A phenylalanine near the end of the target chain, cradled by the binder's third helix, was the landmark of this site. The target was a DUF1353 domain-containing protein, and the binder was a 65-residue, three-helix minibinder. All structures and outcomes here were predicted by a model, and none was measured experimentally.

Target sequence: MSRYTDLHGWWVETDTGFRTIKPIFWEVGRKGSRLWVIVPIGYDFDVSIPVWARWLFDPRDPRYLKAAALHDWLLDDEWERVTAGGIFNRALRADGVGVLRRLAMTLAVVLFRFG

Starting binder: SMAKIIIYFHKQMIEDLPDASEAMNRVLRDVLSFAQENEYASNQRLVALKVLAYLAIAMFIEKHQ

Backbone model:
């Protein structure tokens, strides 16, 4: 499990979403596992929140961006959906998203795939 | 089933329960109970939608307390 404290300085906004300008390093499982997921520089991603959910979830909230980039990357790399959802949940927690909101967001992406 | 996935992620988040308010913990327990009661329901998509709706309402109430 990795912890991120920087919400800014690693991404820029694009016409269609966001793009990384620094790599994201995420250690899978426990700290010390040495199993890393790396999202490269120049990766285009978005925060796919349905219009009907935007009254609760701001797709531009910087706390969601690392988790969204990781999740998009994992699915592009064809990771299993529940495993990718677990990493998404932990990335949200690392950026300070509370348990209730995390459960809702994680279930939405795993059960309905909005991204 | 979708109910089983809900139960799974609820269990994965159990380590966060000490951080949650008492009202929030009740919402989480209600979600678990509902998913367990409907584990074998025929319309699993409806089970998932009801859970998400309940969570959305709970988040709205928490925000405006």
């Amino acid at each position: 499990m990795s912890r991120y404290t920087d919400l800014h300085g690693w991404w820029v906004e694009t016409d269609t979403g966001f793009r990384t300008i620094k790599p994201i390093f995420w250690e899978v499982g426990r700290k010390g596992s040495r199993l890393w997921v790396i999202v490269p520089i120049g990766y285009d991603f978005d925060v796919s929140i349905p219009v009907w959910a935007r009254w609760l979830f701001d797709p531009r909230d910087p706390r969601y961006l690392k988790a969204a980039a990781l999740h998009d990357w994992l699915l592009d790399d064809e990771w299993e959906r529940v495993t990718a959802g677990g990493i998404f949940n932990r990335a949200l927690r690392a950026d300070g998203v509370g348990v209730l909101r995390r459960l809702a967001m994680t279930l939405a992406v795993v059960l309905f795939r909005f991204g | 089933s979708m109910a089983k996935i809900i139960i799974y992620f609820h269990k994965q988040m159990i380590e966060d329960l000490p951080d949650a308010s008492e009202a929030m913990n009740r919402v989480l327990r209600d979600v678990l109970s509902f998913a367990q009661e409907n584990e074998y329901a025929s319309n699993q998509r409806l089970v998932a939608l009801k859970v998400l709706a309940y969570l959305a309402i709970a988040m709205f109430i928490e925000k405006h307390q």

That phenylalanine, F112, ended a largely hydrophobic target helix beginning at V99, flanked by a helical stretch from V82 to R93 and a loop bearing W55, L56 and F57. Every mutation was made in the binder and judged against the parent sequence, the best design so far, which only an improvement replaced.

## Trial 1: M2→W/M13→V

Binder M2 rested on target L111, and M13 lay among target N89, V99, R102 and L103. In predicted binding, M2→W/M13→V made the binder far inferior to the parent sequence. No reliable complex emerged, leaving it unclear whether the bulky tryptophan, the shorter valine or both were responsible.

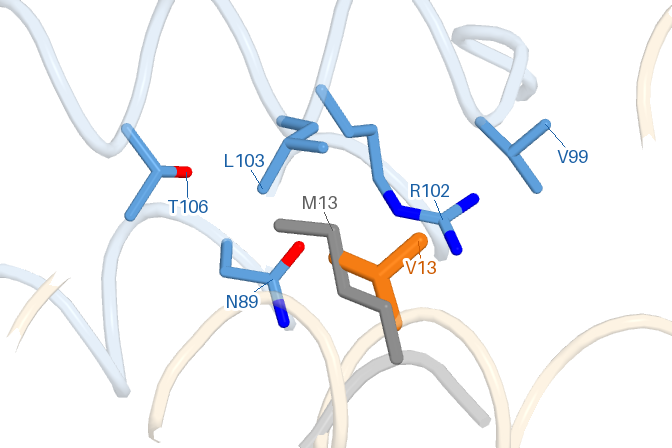
M13→V near target N89, V99, R102 and L103, with the old side chain gray, the new one orange and target residues blue. Dashes in these pictures mark polar contacts in a single prediction; only those that persist from model to model count as bonds in the text.

## Trial 2: K63→E

Binder K63, on helix 3, had no lasting contact with the target. With K63→E, modelled binding got much worse. The binder could not be placed with confidence, and the contacts did not explain why.

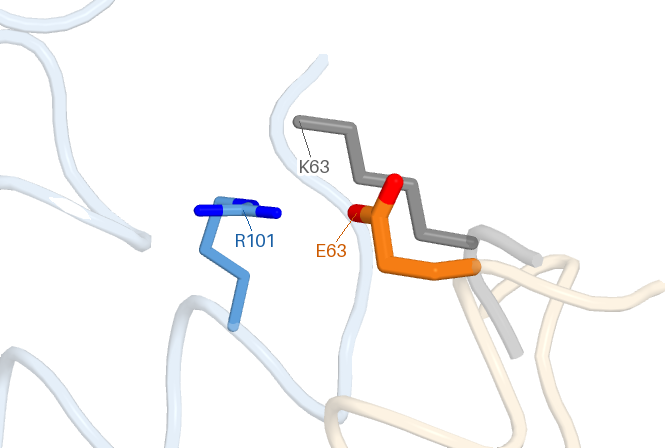
K63→E near target R101, overlaid on the earlier pose.

## Trial 3: I5→W/L52→P/E62→A

Binder I5 touched target L111, L52 met target A104 and F112, and E62 grazed target L100. Once I5→W/L52→P/E62→A was made, predicted recognition deteriorated sharply. No dependable pose remained. Proline disrupts helices, making L52→P a plausible cause, though it was never tested alone.

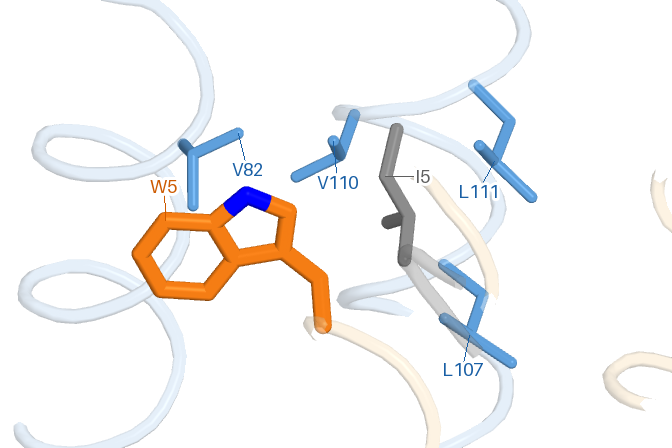
I5→W near target V82, V110 and L111, overlaid on the earlier pose.

## Trial 4: M59→I

Binder M59, on helix 3, sat between the target's loop (L56, F57) and helix (L100, R101). M59→I appeared favorable to computed binding and was carried forward. Isoleucine kept the same partners, so its stiffer side chain may have filled the space with less loss of flexibility.

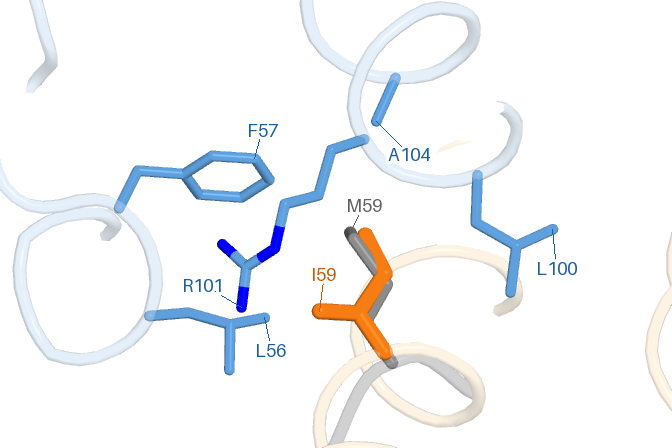
M59→I among target L56, F57, L100 and R101.

## Trial 5: L28→K/A56→S

Binder L28, on helix 2, covered target V99 and L100, while A56 brushed target L56. L28→K/A56→S was expected to lower affinity greatly. The complex became uncertain, perhaps because lysine brought a charge onto a hydrophobic patch, although the serine could also have contributed.

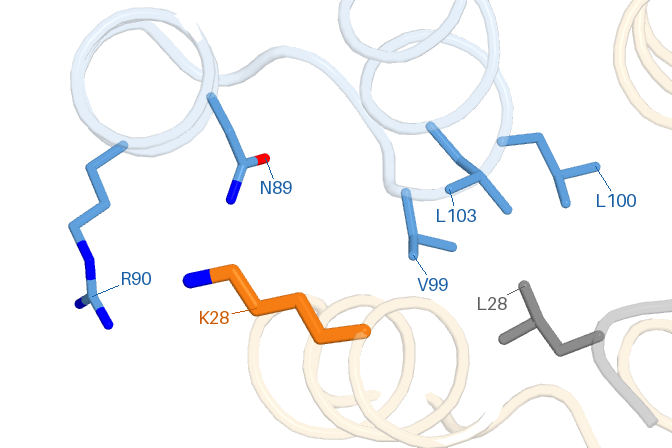
L28→K near target V99, L100 and L103, overlaid on the earlier pose.

## Trial 6: H10→T/L17→N

Binder H10 just reached target L103, and L17, in the loop after helix 1, leaned on target V99. The H10→T/L17→N change helped predicted binding, and both mutations were kept. T10 settled against L103 and N17 stayed on V99. Binder I5 gained target V82 and V110, while D16 lost its packing against target R93, suggesting that helix 1 had reseated slightly.

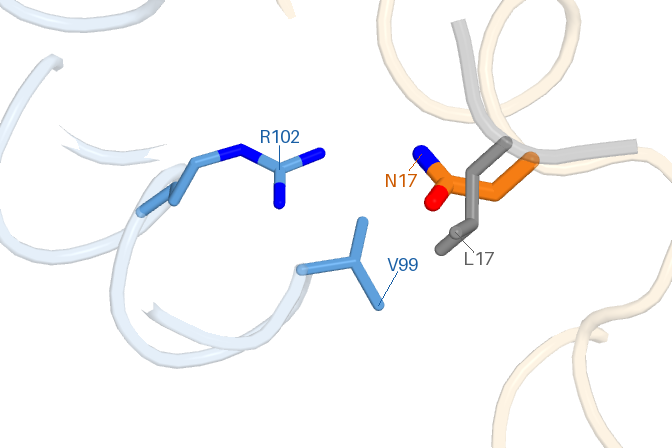
L17→N beside target V99 and R102.

## Trial 7: M13→F/A23→E/K63→E

Binder M13 contacted target N89, V99, R102 and L103, A23 had no steady partner, and K63 now skimmed target W55, L56 and R101. M13→F/A23→E/K63→E made the binder superior in modelled binding, and this became the parent sequence. F13 kept those partners except V99, E23 stayed free, and E63 formed a salt bridge with R101. Binder N17 also gained a hydrogen bond to target R102. No single mutation could be credited, but K63→E had fared badly alone, so its effect probably depended on the surrounding sequence.

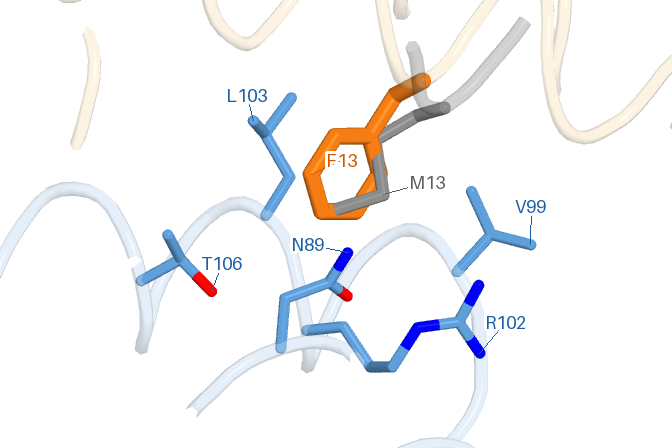
M13→F among target N89, V99, R102 and L103.

## Trial 8: R45→V/A56→R

Binder R45 lay against target F112, and A56 lightly touched target L56. With R45→V/A56→R, computed binding got worse. V45 hardly reached F112, R56 met target W55, and the binder's N17 hydrogen bond disappeared. Helix 3 gained target W52 but lost packing against A108 and L56, apparently a poor exchange.

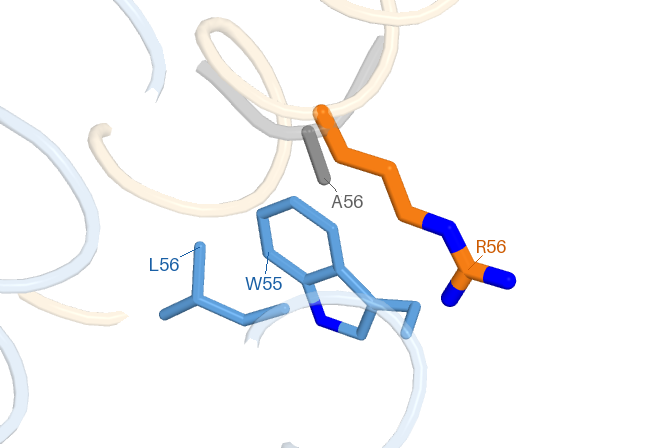
A56→R beside target W55 and L56.

## Trial 9: F13→Y/E62→L

Binder F13 nestled against target N89, R102 and L103, and E62 grazed target L100. When F13→Y/E62→L was made, predicted recognition deteriorated. Y13 hydrogen-bonded to N89 and the backbone of R102 and L103, while L62 remained marginal. The new bonds may not have repaid burying a hydroxyl and losing binder N17's bond to R102.

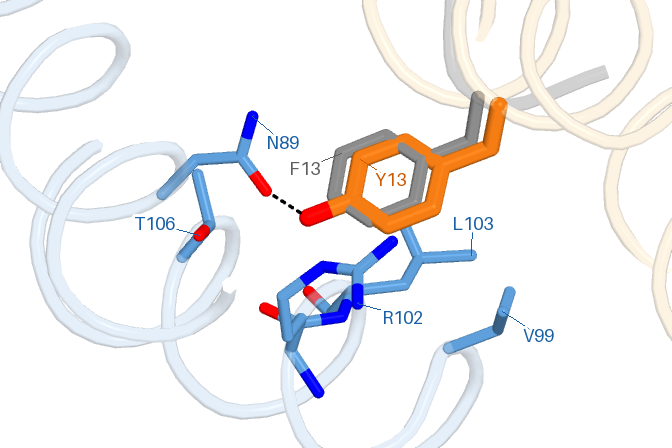
F13→Y among target N89, R102 and L103.

## Trial 10: M24→T/A41→S

Binder M24 covered target V99 and L100, while A41 sat in a loop without steady target contact. M24→T/A41→S seemed inconsequential for modelled binding. S41 stayed free and T24 retained both partners, suggesting that methionine's length was unnecessary.

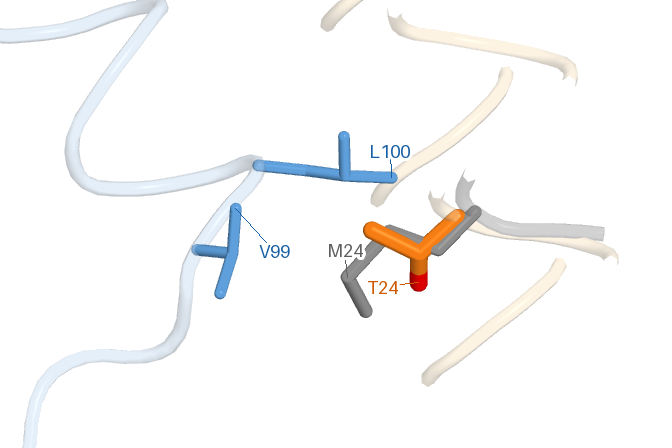
M24→T beside target V99 and L100.

## Trial 11: I6→F/N17→M/I59→F

Binder I6 touched target L107 and L111, N17 engaged target V99 and R102, and I59 bridged the target's loop and helix. I6→F/N17→M/I59→F was expected to lower affinity severely. F6 kept its partners, but M17 lost the hydrogen bond to R102 and F59 lost target F57. Those losses, or crowding by the rings, may have been responsible.

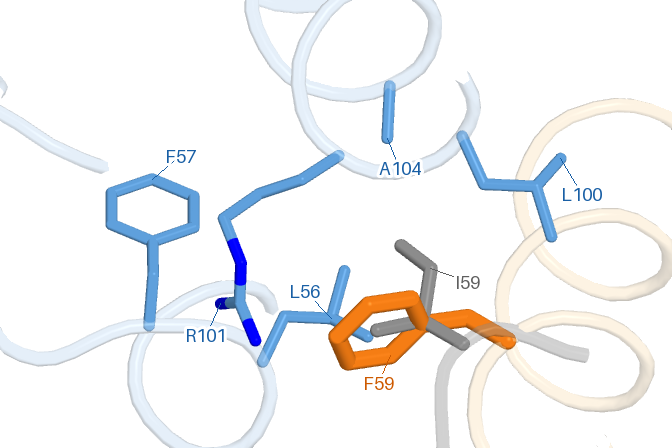
I59→F among target L56, F57, L100 and R101.

## Trial 12: F13→S/D16→E

Binder F13 pressed against target N89, R102 and L103, while D16 scarcely reached target R93. The F13→S/D16→E change was roughly neutral for predicted binding. S13 gave up most of that packing, but E16 formed salt bridges with target R90 and R93, which may have compensated.

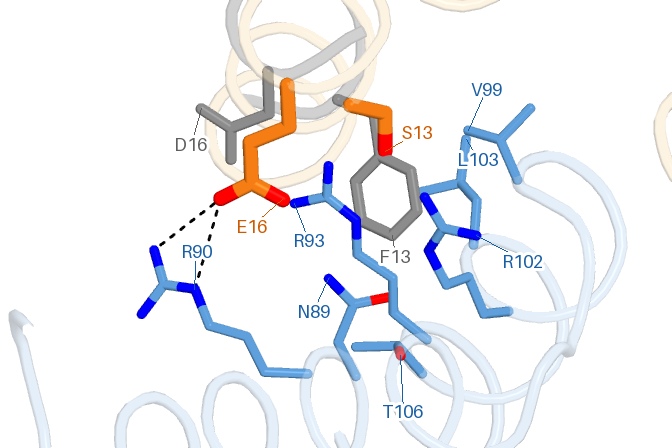
F13→S/D16→E near target N89, R90, R93 and L103.

## Trial 13: I5→Y

Binder I5 rested on target V110 and L111. In computed binding, I5→Y left the binder about on par with the parent sequence. Y5 kept both partners, reached target V82 and hydrogen-bonded to target R81, while binder L28 lost target L100. The position evidently had room for a ring, without clear benefit.

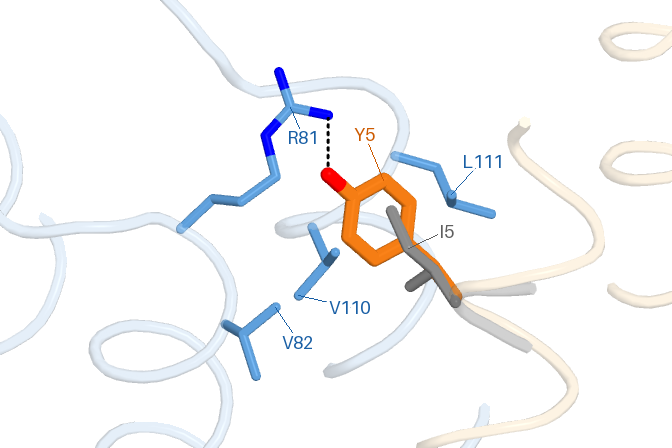
I5→Y among target R81, V82, V110 and L111.

## Trial 14: L28→M

Binder L28 leaned on target L100. With L28→M, modelled binding stayed about where it was. M28 touched target V99 instead, presumably trading one hydrophobic contact for a similar one.

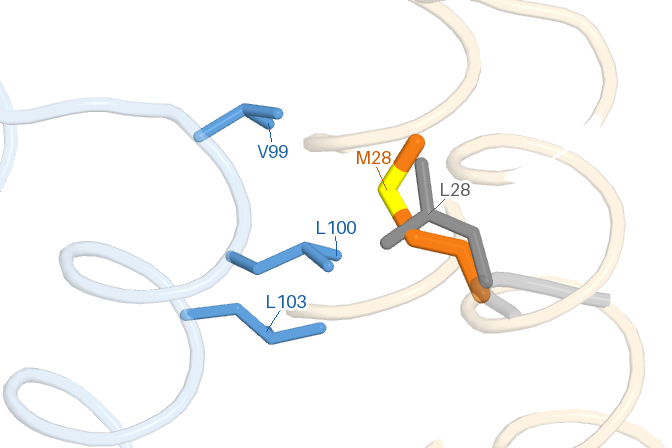
L28→M near target V99, L100 and L103.

## Trial 15: E62→K

Binder E62 sat at the fringe of target L100. After E62→K, predicted recognition continued essentially unaltered. K62 remained peripheral, which probably explained the tolerance. Binder L28 lost L100 and N17 lost its hydrogen bond, so that bond alone was unlikely to explain the earlier setbacks.

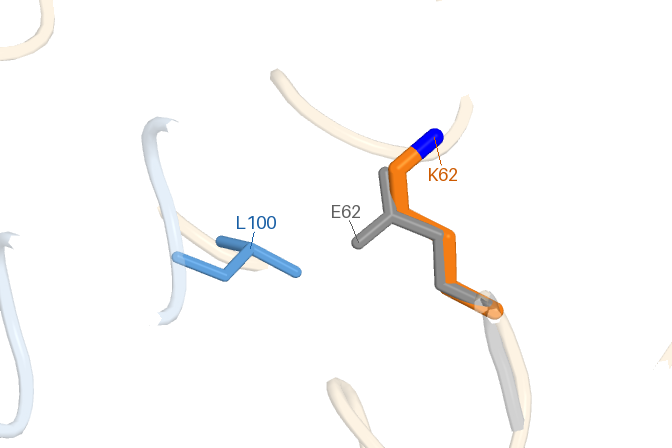
E62→K beside target L100.

## Trial 16: I6→Q/A56→W

Binder I6 covered target L107 and L111, and A56 brushed target L56. I6→Q/A56→W appeared strongly unfavorable to computed binding. No trustworthy pose resulted. A polar glutamine facing leucines, or a tryptophan crowding the target's loop, could have been the cause.

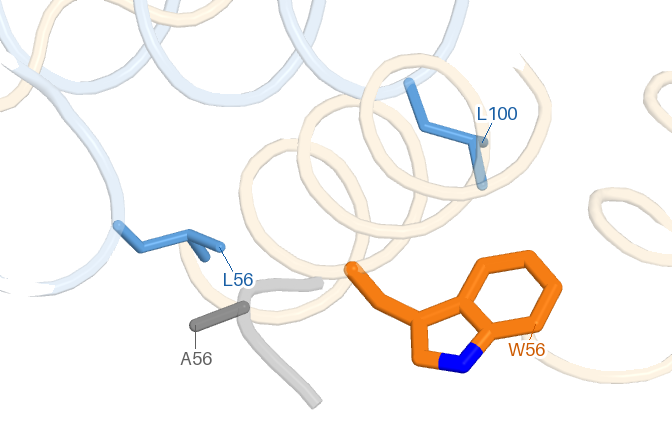
A56→W near target L56 and L100, overlaid on the earlier pose.

## Trial 17: F9→D/T10→I

Binder F9 lay between the target helices, touching V82, G85, G86, T106, L107 and V110, while T10 now only grazed target L103. F9→D/T10→I was expected to lower affinity drastically. The binder shifted, D9 met only target V99, and I10 remained marginal. Aspartate was probably ill suited to the mostly nonpolar hollow over the glycines.

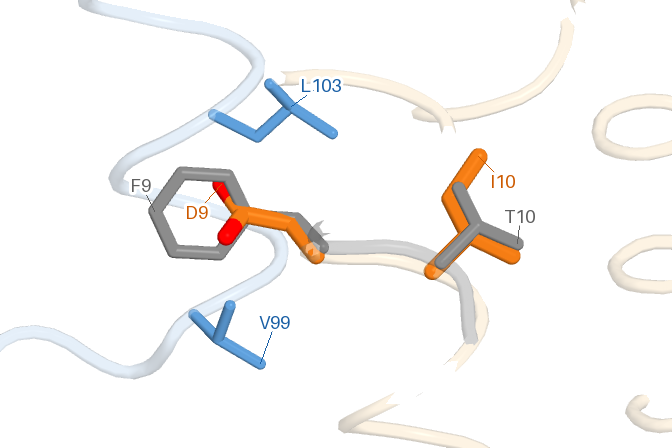
F9→D/T10→I near target V99 and L103, with the old binder overlaid on the new pose.

## Trial 18: F9→I/F13→A

Binder F9 filled that hollow, and F13 met target N89, R102 and L103. The F9→I/F13→A change was about neutral for predicted binding. I9 retained target T106, L107 and V110, A13 had no steady partner, and binder D16 gained a backbone hydrogen bond with target R93. Position 9 seemed to need hydrophobicity more than a ring.

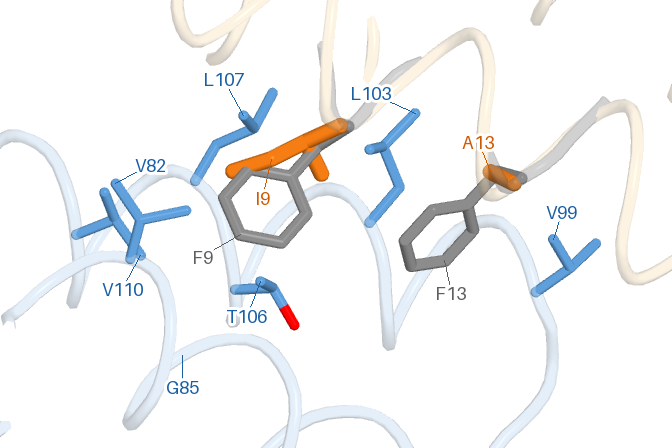
F9→I/F13→A near target L103, T106, L107 and V110.

## Trial 19: L46→E

Binder L46, on helix 3, made no lasting target contact. L46→E left the binder roughly level with the parent sequence in modelled binding. E46 also stayed clear, its charge presumably exposed to water.

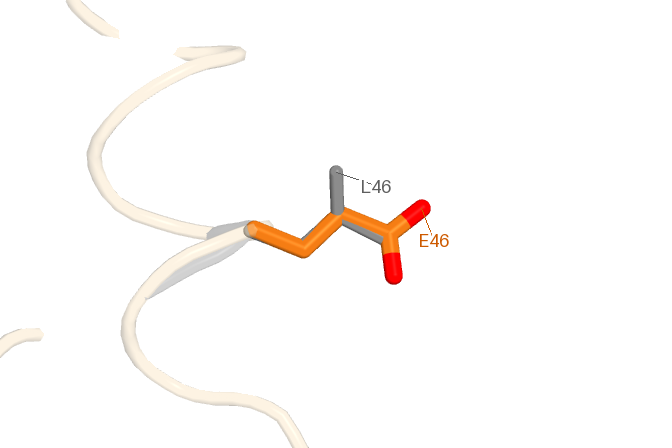
L46→E, with no target residue close enough to draw.

## What the target wants from a binder

The best design came from trial 7 and was predicted to be far better than the start. It carried H10→T/M13→F/L17→N/A23→E/M59→I/K63→E.

Final binder: SMAKIIIYFTKQFIEDNPDASEEMNRVLRDVLSFAQENEYASNQRLVALKVLAYLAIAIFIEEHQ

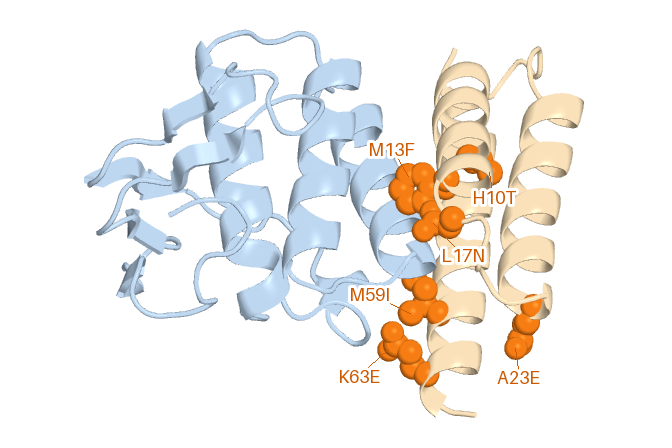
The final complex, with the target pale blue, the binder pale orange and side chains that differ from the start as orange spheres.

The predictions favored hydrophobic coverage of the target helix from V99 to F112. Binder M2, I5, I6 and F9 covered its L107 to L111 face, M24, V27 and L28 its beginning, and R45, A48, L49 and L52 surrounded F112. Binder position 9 accepted phenylalanine or isoleucine, while position 59, beside the target's loop, preferred isoleucine to methionine. Phenylalanine suited position 13, although small residues were tolerated alongside other mutations. At the rim, polar binder side chains met target arginines, N17 with R102 and E63 with R101, though E63 fared well only in the later background.

The predictions disfavored variants with charged or polar residues at binder positions 6, 9 and 28, proline within helix 3, or replacements for A56. Each came with other mutations, so these warnings remain inferences. Peripheral binder positions 46 and 62 tolerated changes in charge.